Designing a minibinder for a SnoaL-like protein

The target is a SnoaL-like domain-containing protein from Saccharomycetales.

Target sequence: MTKYSPTITSSLKKFITDFYLTSDVAPPAALTETRDPYLNFFTEDAPLIMGSTRVKGHNEIIELRKGMWKVVTKRHHVVENVASVEDNNTLLINGYVDYTLINGKSITSEWAARMHLTKDLKMEFYQVYLDPSLTAKALAED

Starting binder sequence: MTRFELLKRLIDELEAEAKANGEKNYKIVQYIFQFQGIDALLAYIEEQGIKVDVEKYKRNYEKIKRIQSQ

Predicted structure:
């Protein structure tokens, strides 16, 4: 069960839950013309930092997201703690993610994140900290 | 086209070359790029002797960097 700082509102809890559920669903196929709902969680110019890879804005965010699905077939995020810094517009988050990799192996990766949120509940900044080495080794051992 | 989009196209080409040259673990290229970026990927390629024309990809990366820095 996810633990939240006392000041975190119900709408912010729903935002966090919906974001990670959306992150666990593959992007729409290119031929469907369906807009990826993942992008709705970000301002148009938001930076997103994934480990050491930095992108900015919806066009790059969607390419980064598609890249992940080239190496996994299944993702399941578990959010453990969500802590606010003063006014709820900065969140510190930790959890883990269970992957099924394209080579069929399963692995769990721990992560932490930093979010900056607008008052309209969109990420204007998202950074994910993780150690990618265990997954890289699992992919290479096939 | 943004810098990242250009890099993604370059990495897709690199992966395809590795696959065509018989590298069994060619898909790790995408994972290393995804989380560690192109510098770490190029170092990995040289360190492991991945069968691609690495100097071509280094040259093209330098061109991509100059486009965005201006």
């Amino acid at each position: 069960m996810t633990k939240y700082s006392p000041t975190i509102t119900s709408s912010l809890k729903k935002f966090i839950t919906d974001f990670y559920l959306t992150s666990d669903v593959a992007p729409p196929a290119a031929l469907t013309e369906t807009r990826d709902p993942y992008l709705n969680f970000f301002t148009e110019d938001a930076p997103l930092i994934m480990g050491s890879t930095r992108v900015k804005g919806h066009n790059e965010i969607i390419e980064l997201r598609k890249g992940m699905w080239k190496v996994v077939t299944k993702r399941h995020h578990v959010v453990e703690n969500v802590a606010s810094v003063e006014d709820n517009n900065t969140l510190l988050i930790n959890g883990y993610v269970d992957y099924t990799l394209i080579n069929g192996k399963s692995i769990t990766s721990e992560w932490a994140a930093r979010m900056h949120l607008t008052k309209d509940l969109k990420m204007e900044f998202y950074q994910v900290y993780l150690d990618p080495s265990l997954t890289a080794k699992a992919l290479a051992e096939d | 086209m943004t810098r990242f989009e250009l890099l993604k196209r370059l990495i897709d080409e690199l992966e395809a070359e590795a696959k065509a040259n018989g590298e069994k673990n060619y898909k790790i290229v995408q994972y290393i790029f995804q989380f560690q970026g192109i510098d770490a990927l190029l170092a990995y390629i040289e360190e492991q002797g991945i069968k691609v024309d690495v100097e071509k990809y280094k040259r093209n990366y330098e061109k991509i960097k100059r486009i965005q820095s201006q």

All structures and binding effects here are computational predictions, and none was measured in an experiment.

What happens with Lys27Pro, early in the binder's second helix, where lysine rests against the target's Ile102? The candidate is expected to be a stronger binder and becomes the running best. Proline keeps the contact. It may help because its nonpolar ring suits isoleucine and its rigid backbone fits the first turn of a helix.

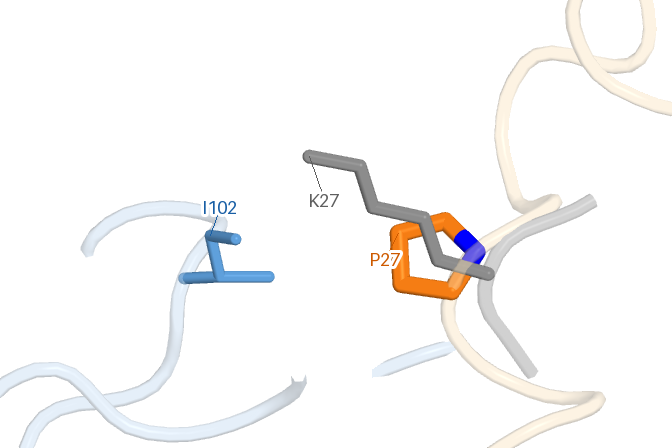
Lys27Pro beside the target's Ile102, with the old side chain gray, the new one orange and target residues blue. In every panel, a dashed line is a polar contact in that particular model; the discussion ignores those that don't recur across predictions.

How does the binder take Gln30Leu together with Ile38Met? Gln30 lies against the target's Lys70, while Ile38, in the third helix, makes no lasting contact. A much weaker binder is expected, and both replacements are dropped. The candidate cannot be placed reliably on the target, and this pair alone cannot show which change is responsible.

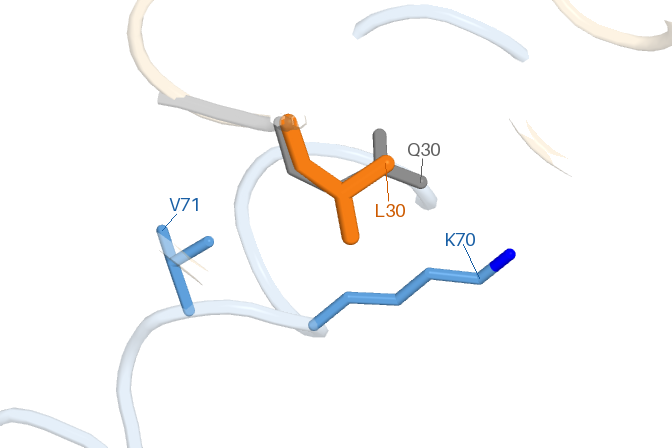
Gln30Leu with the target's Lys70 and Val71.

What about Tyr31Thr? This second-helix tyrosine touches the target's Val71, Pro132, Thr135, Ala136 and Leu139, and hydrogen-bonds to the backbone of Pro132. The candidate is expected to be a far weaker binder, so tyrosine stays. No dependable binding arrangement emerges. Threonine is probably too short to cover this largely hydrophobic patch.

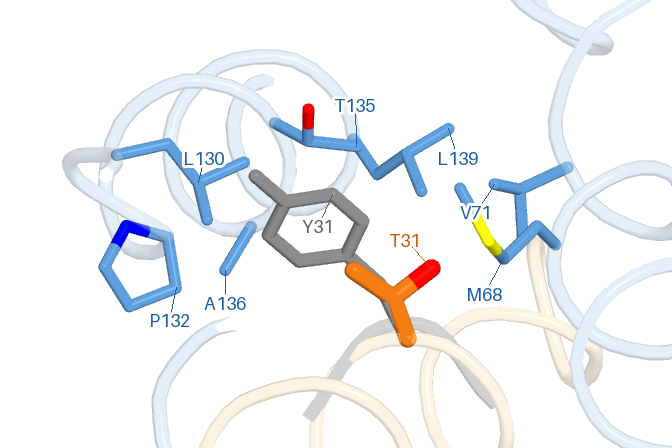
Tyr31Thr among target residues including Val71, Pro132, Ala136 and Leu139.

Does Asn60Lys matter, at a position in the binder's fourth helix that stays clear of the target? Predicted binding is about the same, and the running best stands. Lysine also makes no regular contact, so its charge apparently finds no partner.

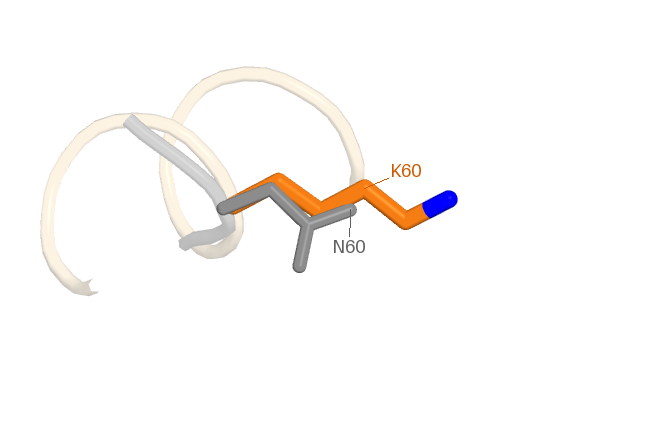
Asn60Lys, with no target residue near enough to draw.

And Tyr26Trp, at the start of the second helix, where tyrosine has no consistent contact with the target? This candidate is expected to be a weaker binder and is set aside. Tryptophan does not engage the target either, but the binder's Ile28 loses touch with the target's Ala140. The larger ring may shift the helix, though the contacts offer no firm explanation.

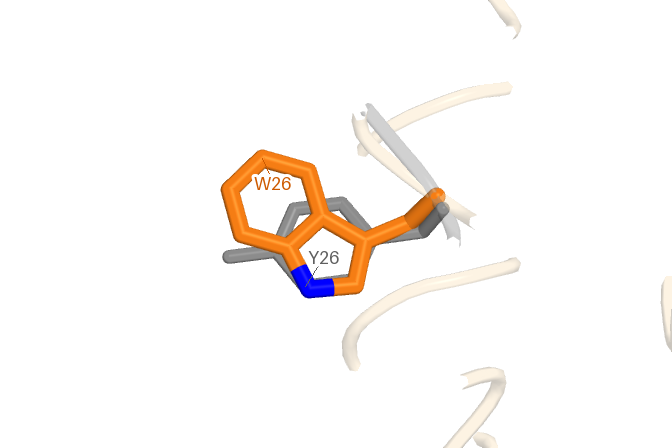
Tyr26Trp, with no target residue near enough to draw.

What comes of pairing Ile28Arg with Tyr31Trp? Ile28 meets the target's Ala136, Leu139 and Ala140, next to the patch under Tyr31. The expectation is a much weaker binder, and neither change is kept. Arg28 hydrogen-bonds to the backbone of Ala136, and Trp31 retains tyrosine's contacts while reaching the target's Met68 and Tyr99. The binder's Gln34, however, loses Met68. A charge on a hydrophobic surface or a crowding ring could each be the cause, so added contacts need not mean a better fit.

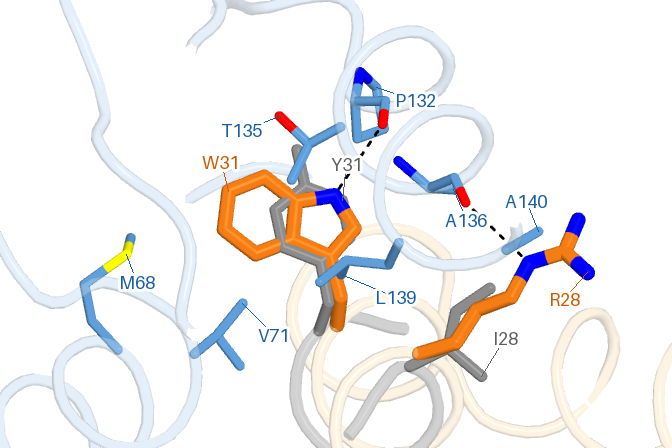
Ile28Arg and Tyr31Trp with target residues including Met68, Pro132, Ala136 and Leu139.

How do Glu5Leu and Phe35Thr fare together? Glu5, in the first helix, sits near the like charge of the target's Glu63. Phe35, in the second, touches the target's Met50, Met68, Leu130 and Pro132 and shares a backbone hydrogen bond with Ser52. The candidate is expected to be a stronger binder, and both replacements enter the running best.

Leu5 now lies along the target's Glu60 and Glu63, while Thr35 keeps the Ser52 bond and the contacts with Met68 and Pro132. The binder's Phe4, Lys8 and Tyr31 gain contact with Thr53, Glu63 and Met68 respectively, though its Gln34 loses a hydrogen bond to the backbone of Leu64. Relief of charge repulsion and a closer fit are both plausible, and the credit cannot be divided.

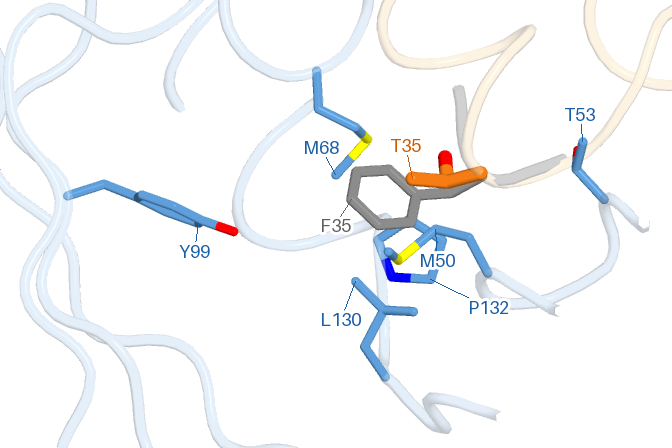
Phe35Thr with target residues including Met50, Met68, Leu130 and Pro132.

What follows from Leu5Lys with Phe33Ala? Leu5 rests on the target's Glu60 and Glu63, and Phe33 bonds to its Thr53 through the backbone. A weaker binder is expected, so the running best is unchanged. Ala33 preserves the bond, but Lys5 finds no lasting partner despite the nearby acids. The binder's Gln30 gains Gly67, while its Thr2 loses Glu60 and its Phe4 loses Thr53. The first helix seems to loosen, which either replacement could cause.

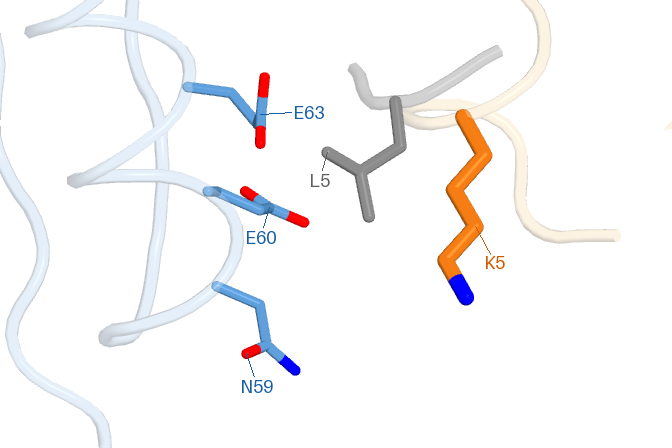
Leu5Lys with the target's Asn59, Glu60 and Glu63.

What does Asn25Arg do in the loop before the second helix, where asparagine hydrogen-bonds to the backbone of the target's Leu139? The candidate is expected to be a stronger binder and takes over as the running best. Arg25 leans on the target's Ala140, and the binder's Gln34 gains hydrogen bonds to the backbone of Gly67 and Met68, although Phe4 loses Thr53 and Thr35 loses Met68. Arginine's reach and charge may suit the target's acidic tail, but no salt bridge is seen.

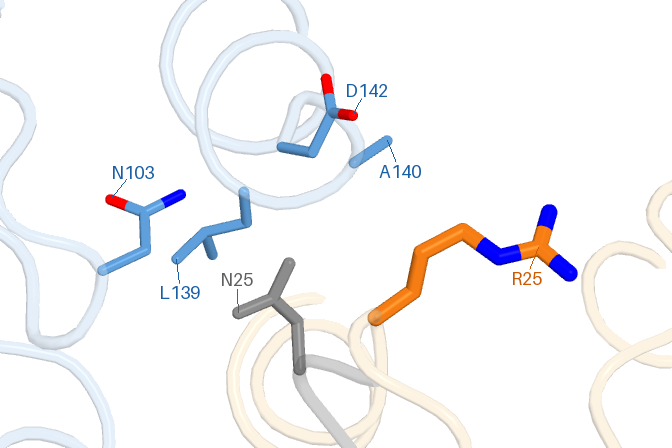
Asn25Arg with the target's Asn103, Leu139, Ala140 and Asp142.

How about Thr35Asn with Gln36Phe, at the end of the second helix? Both existing residues touch the target's Pro132, and Thr35 holds the backbone bond to Ser52. This pair is expected to make a far weaker binder and is discarded. Those contacts survive, and the binder's Ile28 gains Ala140, but its Gly37 loses a backbone hydrogen bond to the target's Thr53. The pair may distort the turn that meets the target's strand.

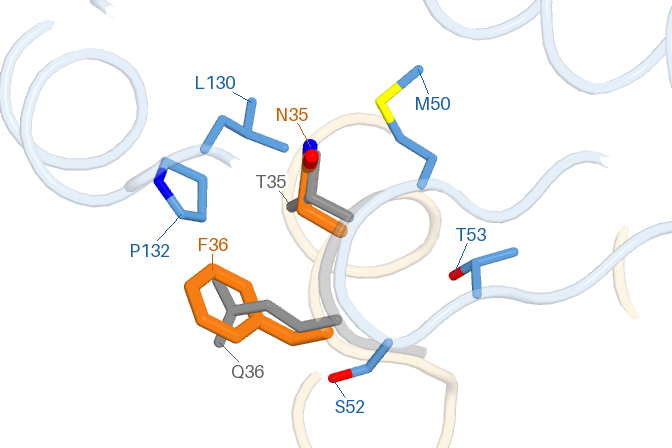
Thr35Asn and Gln36Phe with the target's Met50, Ser52, Thr53, Leu130 and Pro132.

What if Arg25Trp is combined with Ile28Met? Arg25 touches the target's Ala140, and Ile28 its Ala136 and Leu139. The candidate is expected to be a much weaker binder, so both old residues remain. Its position on the target is too uncertain to read contacts from. A bulky ring or the loss of isoleucine's branched shape might spoil the fit against this target helix.

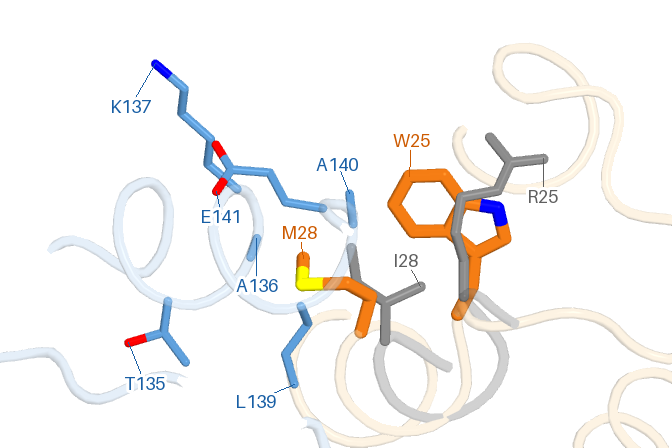
Arg25Trp and Ile28Met laid onto the earlier design's pose, with target residues including Ala136, Leu139 and Ala140.

Does Asp12Glu change anything, given that this first-helix aspartate forms a salt bridge with the target's Lys70? Expected binding hardly moves, and aspartate is retained. Glu12 only grazes Lys70, while the binder's Lys8 is no longer close to that same positive charge. The lost attraction and the lost repulsion may roughly cancel.

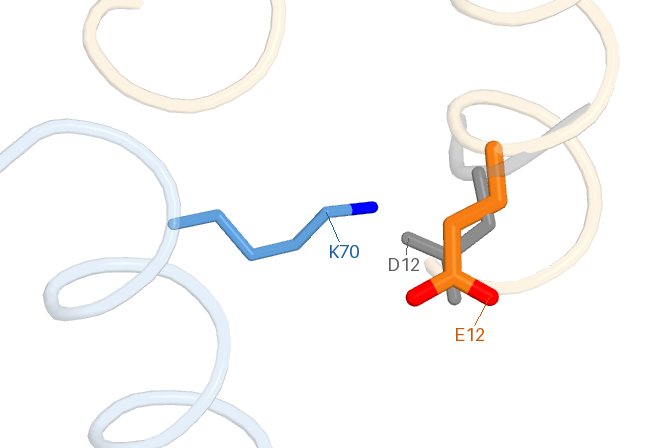
Asp12Glu with the target's Lys70.

What is the effect of Gln34Gly? This second-helix glutamine touches the target's Leu64, Gly67 and Met68, hydrogen-bonds to the backbone of the latter two, and uses its own backbone to bond with Thr53. A stronger binder is expected, and the candidate becomes the running best. Gly34 keeps only the Thr53 bond, but the binder's Gln30 now reaches Gly67 and its Thr35 regains Met68. Removing a long side chain probably lets the helix settle closer.

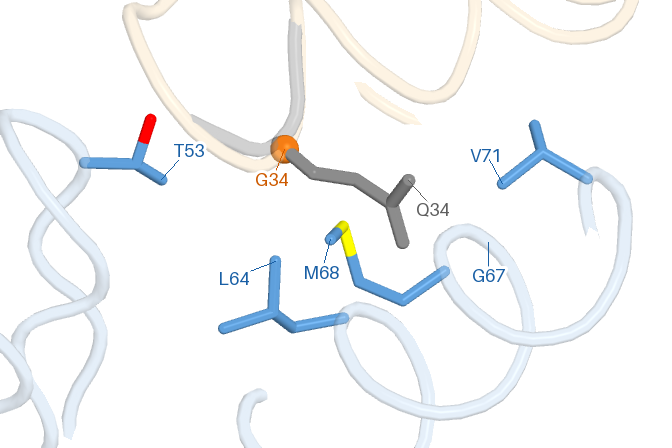
Gln34Gly with the target's Thr53, Leu64, Gly67, Met68 and Val71.

Where do Lys8Arg and Gln30Leu lead together? Lys8 touches the target's Glu63 and sits near its Lys70, while Gln30 lies against Gly67 and Lys70. The result is expected to be a weaker binder and is not kept. Arg8 adds a hydrogen bond to the backbone of Glu63, Leu30 trades Gly67 for the target's Val71, and the binder's Arg25 loses Ala140. The second helix may have shifted, though this pair does not reveal which change moves it.

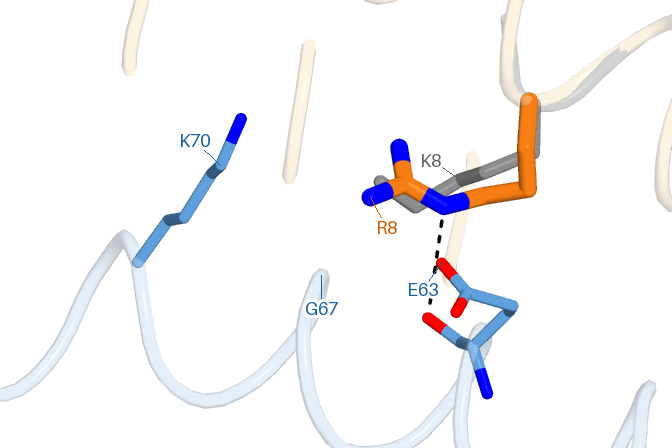
Lys8Arg with the target's Glu63, Gly67 and Lys70.

What of Ser69Asp, near the end of the binder's fourth helix, where serine makes no sustained contact? The candidate is expected to bind about as well as the running best, which stays. Aspartate is no more involved with the target than serine, which likely explains the indifference.

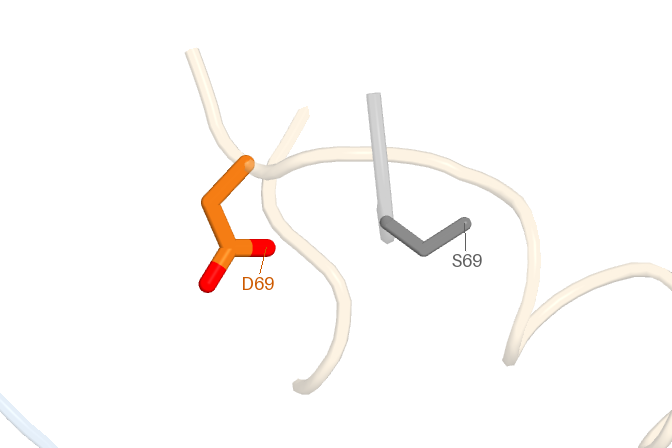
Ser69Asp, with the old binder laid onto the new pose and no target residue near enough to draw.

How does Lys8Arg behave alongside Ala18Leu? Lys8 still sits by the target's Glu63 and Lys70, and Ala18, further along the first helix, is out of contact. No real change in binding is predicted, and neither is adopted. Arg8 bonds to the backbone of Glu63 and clears Lys70, while Leu18 stays off the target. The binder's Asp12 loses its salt bridge and Gln30 loses Gly67, perhaps offsetting the new bond.

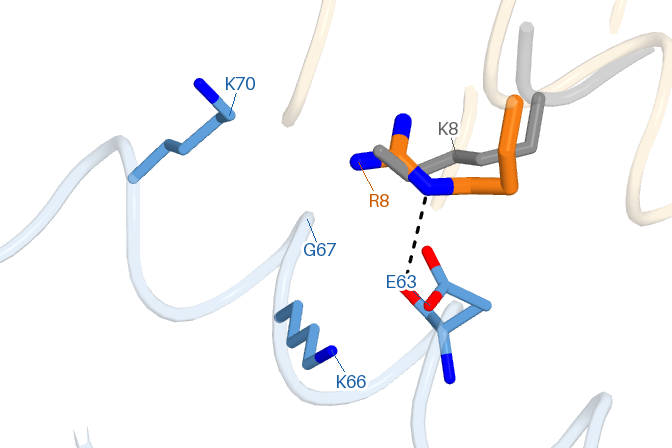
Lys8Arg with the target's Glu63, Lys66, Gly67 and Lys70.

And Lys8Arg by itself, replacing the lysine that touches the target's Glu63? Binding is expected to be much the same, so lysine remains. Arginine again bonds to the backbone of Glu63 and avoids Lys70, while the binder's Gln30 loses Gly67. Either long, positive side chain seems acceptable here.

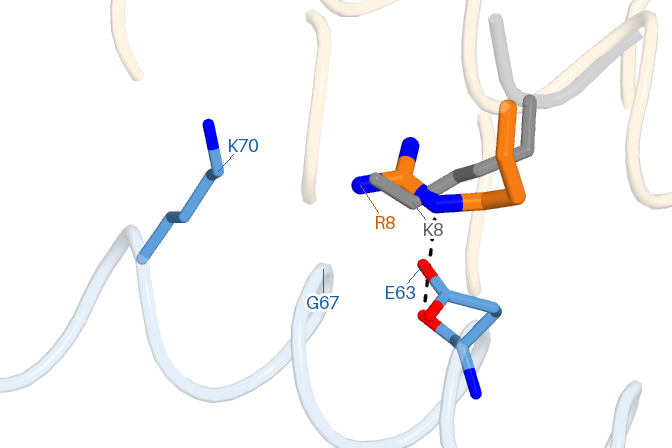
Lys8Arg with the target's Glu63, Gly67 and Lys70.

What does Gln30Leu do alone, in place of the glutamine lying on the target's Gly67 and Lys70? The candidate is expected to be a far weaker binder, and glutamine stays. Leu30 touches only Lys70. The binder's Lys8 moves away from that lysine and forms a salt bridge with Glu63, but Asp12 loses its own bridge to Lys70. Leucine probably suits this charged rim poorly, and it is the likely liability in both earlier pairs that contained it.

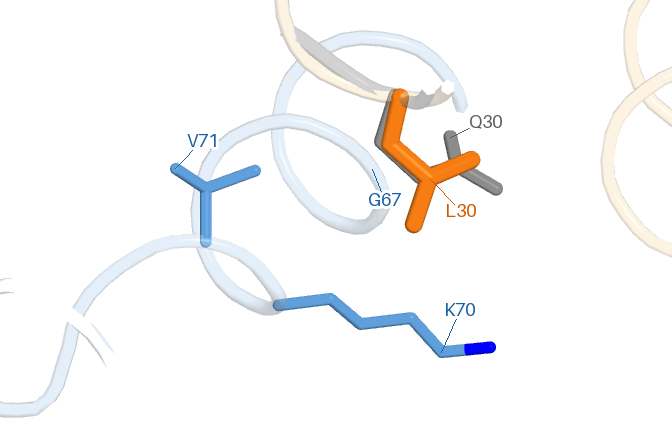
Gln30Leu with the target's Gly67, Lys70 and Val71.

What happens with Gly34Ser, where glycine contributes only a backbone bond to the target's Thr53? Predicted binding is essentially unchanged, and glycine is kept. Serine preserves the bond and touches the target's Met68, while the binder's Gln30 loses Gly67. There appears to be room for a small side chain.

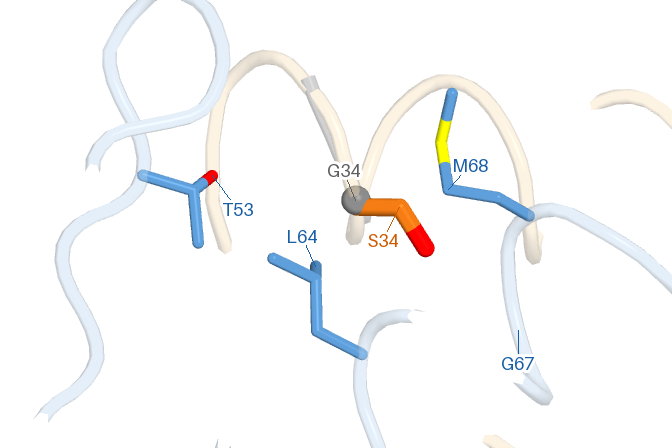
Gly34Ser with the target's Thr53, Leu64, Gly67 and Met68.

The best design overall carries Glu5Leu, Asn25Arg, Lys27Pro, Gln34Gly and Phe35Thr. It is expected to be a far stronger binder than the starting design, and its interface is predicted with confidence.

Final binder sequence: MTRFLLLKRLIDELEAEAKANGEKRYPIVQYIFGTQGIDALLAYIEEQGIKVDVEKYKRNYEKIKRIQSQ

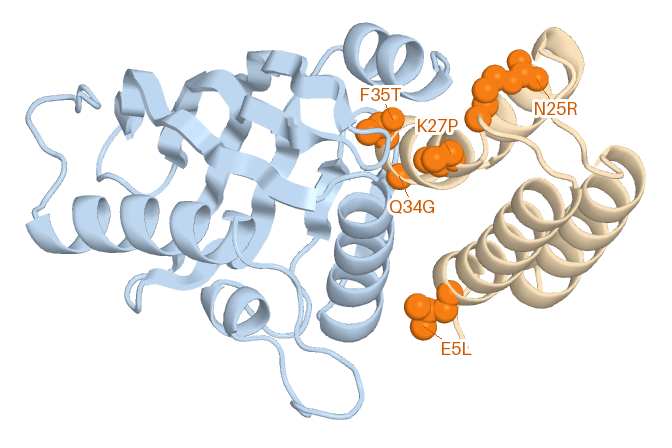
The whole final complex, with the target pale blue, the binder pale orange and side chains that differ from the start as orange spheres.

For this target, the predictions favor an interface built around the binder's second helix. Tyr31 covers the patch formed by the target's Met68, Val71, Pro132, Thr135, Ala136 and Leu139, with Ile28 beside it, Pro27 against Ile102 and the loop's Arg25 against Ala140. Binder position 30 does better with polar glutamine than with leucine, and position 34 with glycine or serine than with glutamine. Binder residues 33 to 37 offer backbone hydrogen bonds to the target's Ser52 and Thr53, with threonine accommodated at 35.

On the binder's first helix, the favored design sets Thr2, Phe4 and Leu5 against the target's surface around Glu60 and Glu63. Lysine or arginine serves at position 8, and the acidic Asp12 and Glu15 pair with the target's Lys70.

The predictions argue against threonine at binder position 31, leucine at 30 and tryptophan at 26. They also disfavor the pairs Ile28Arg with Tyr31Trp, Arg25Trp with Ile28Met, Thr35Asn with Gln36Phe, and Leu5Lys with Phe33Ala, without singling out either member. The replacements tried on the fourth helix, away from the target, make little predicted difference.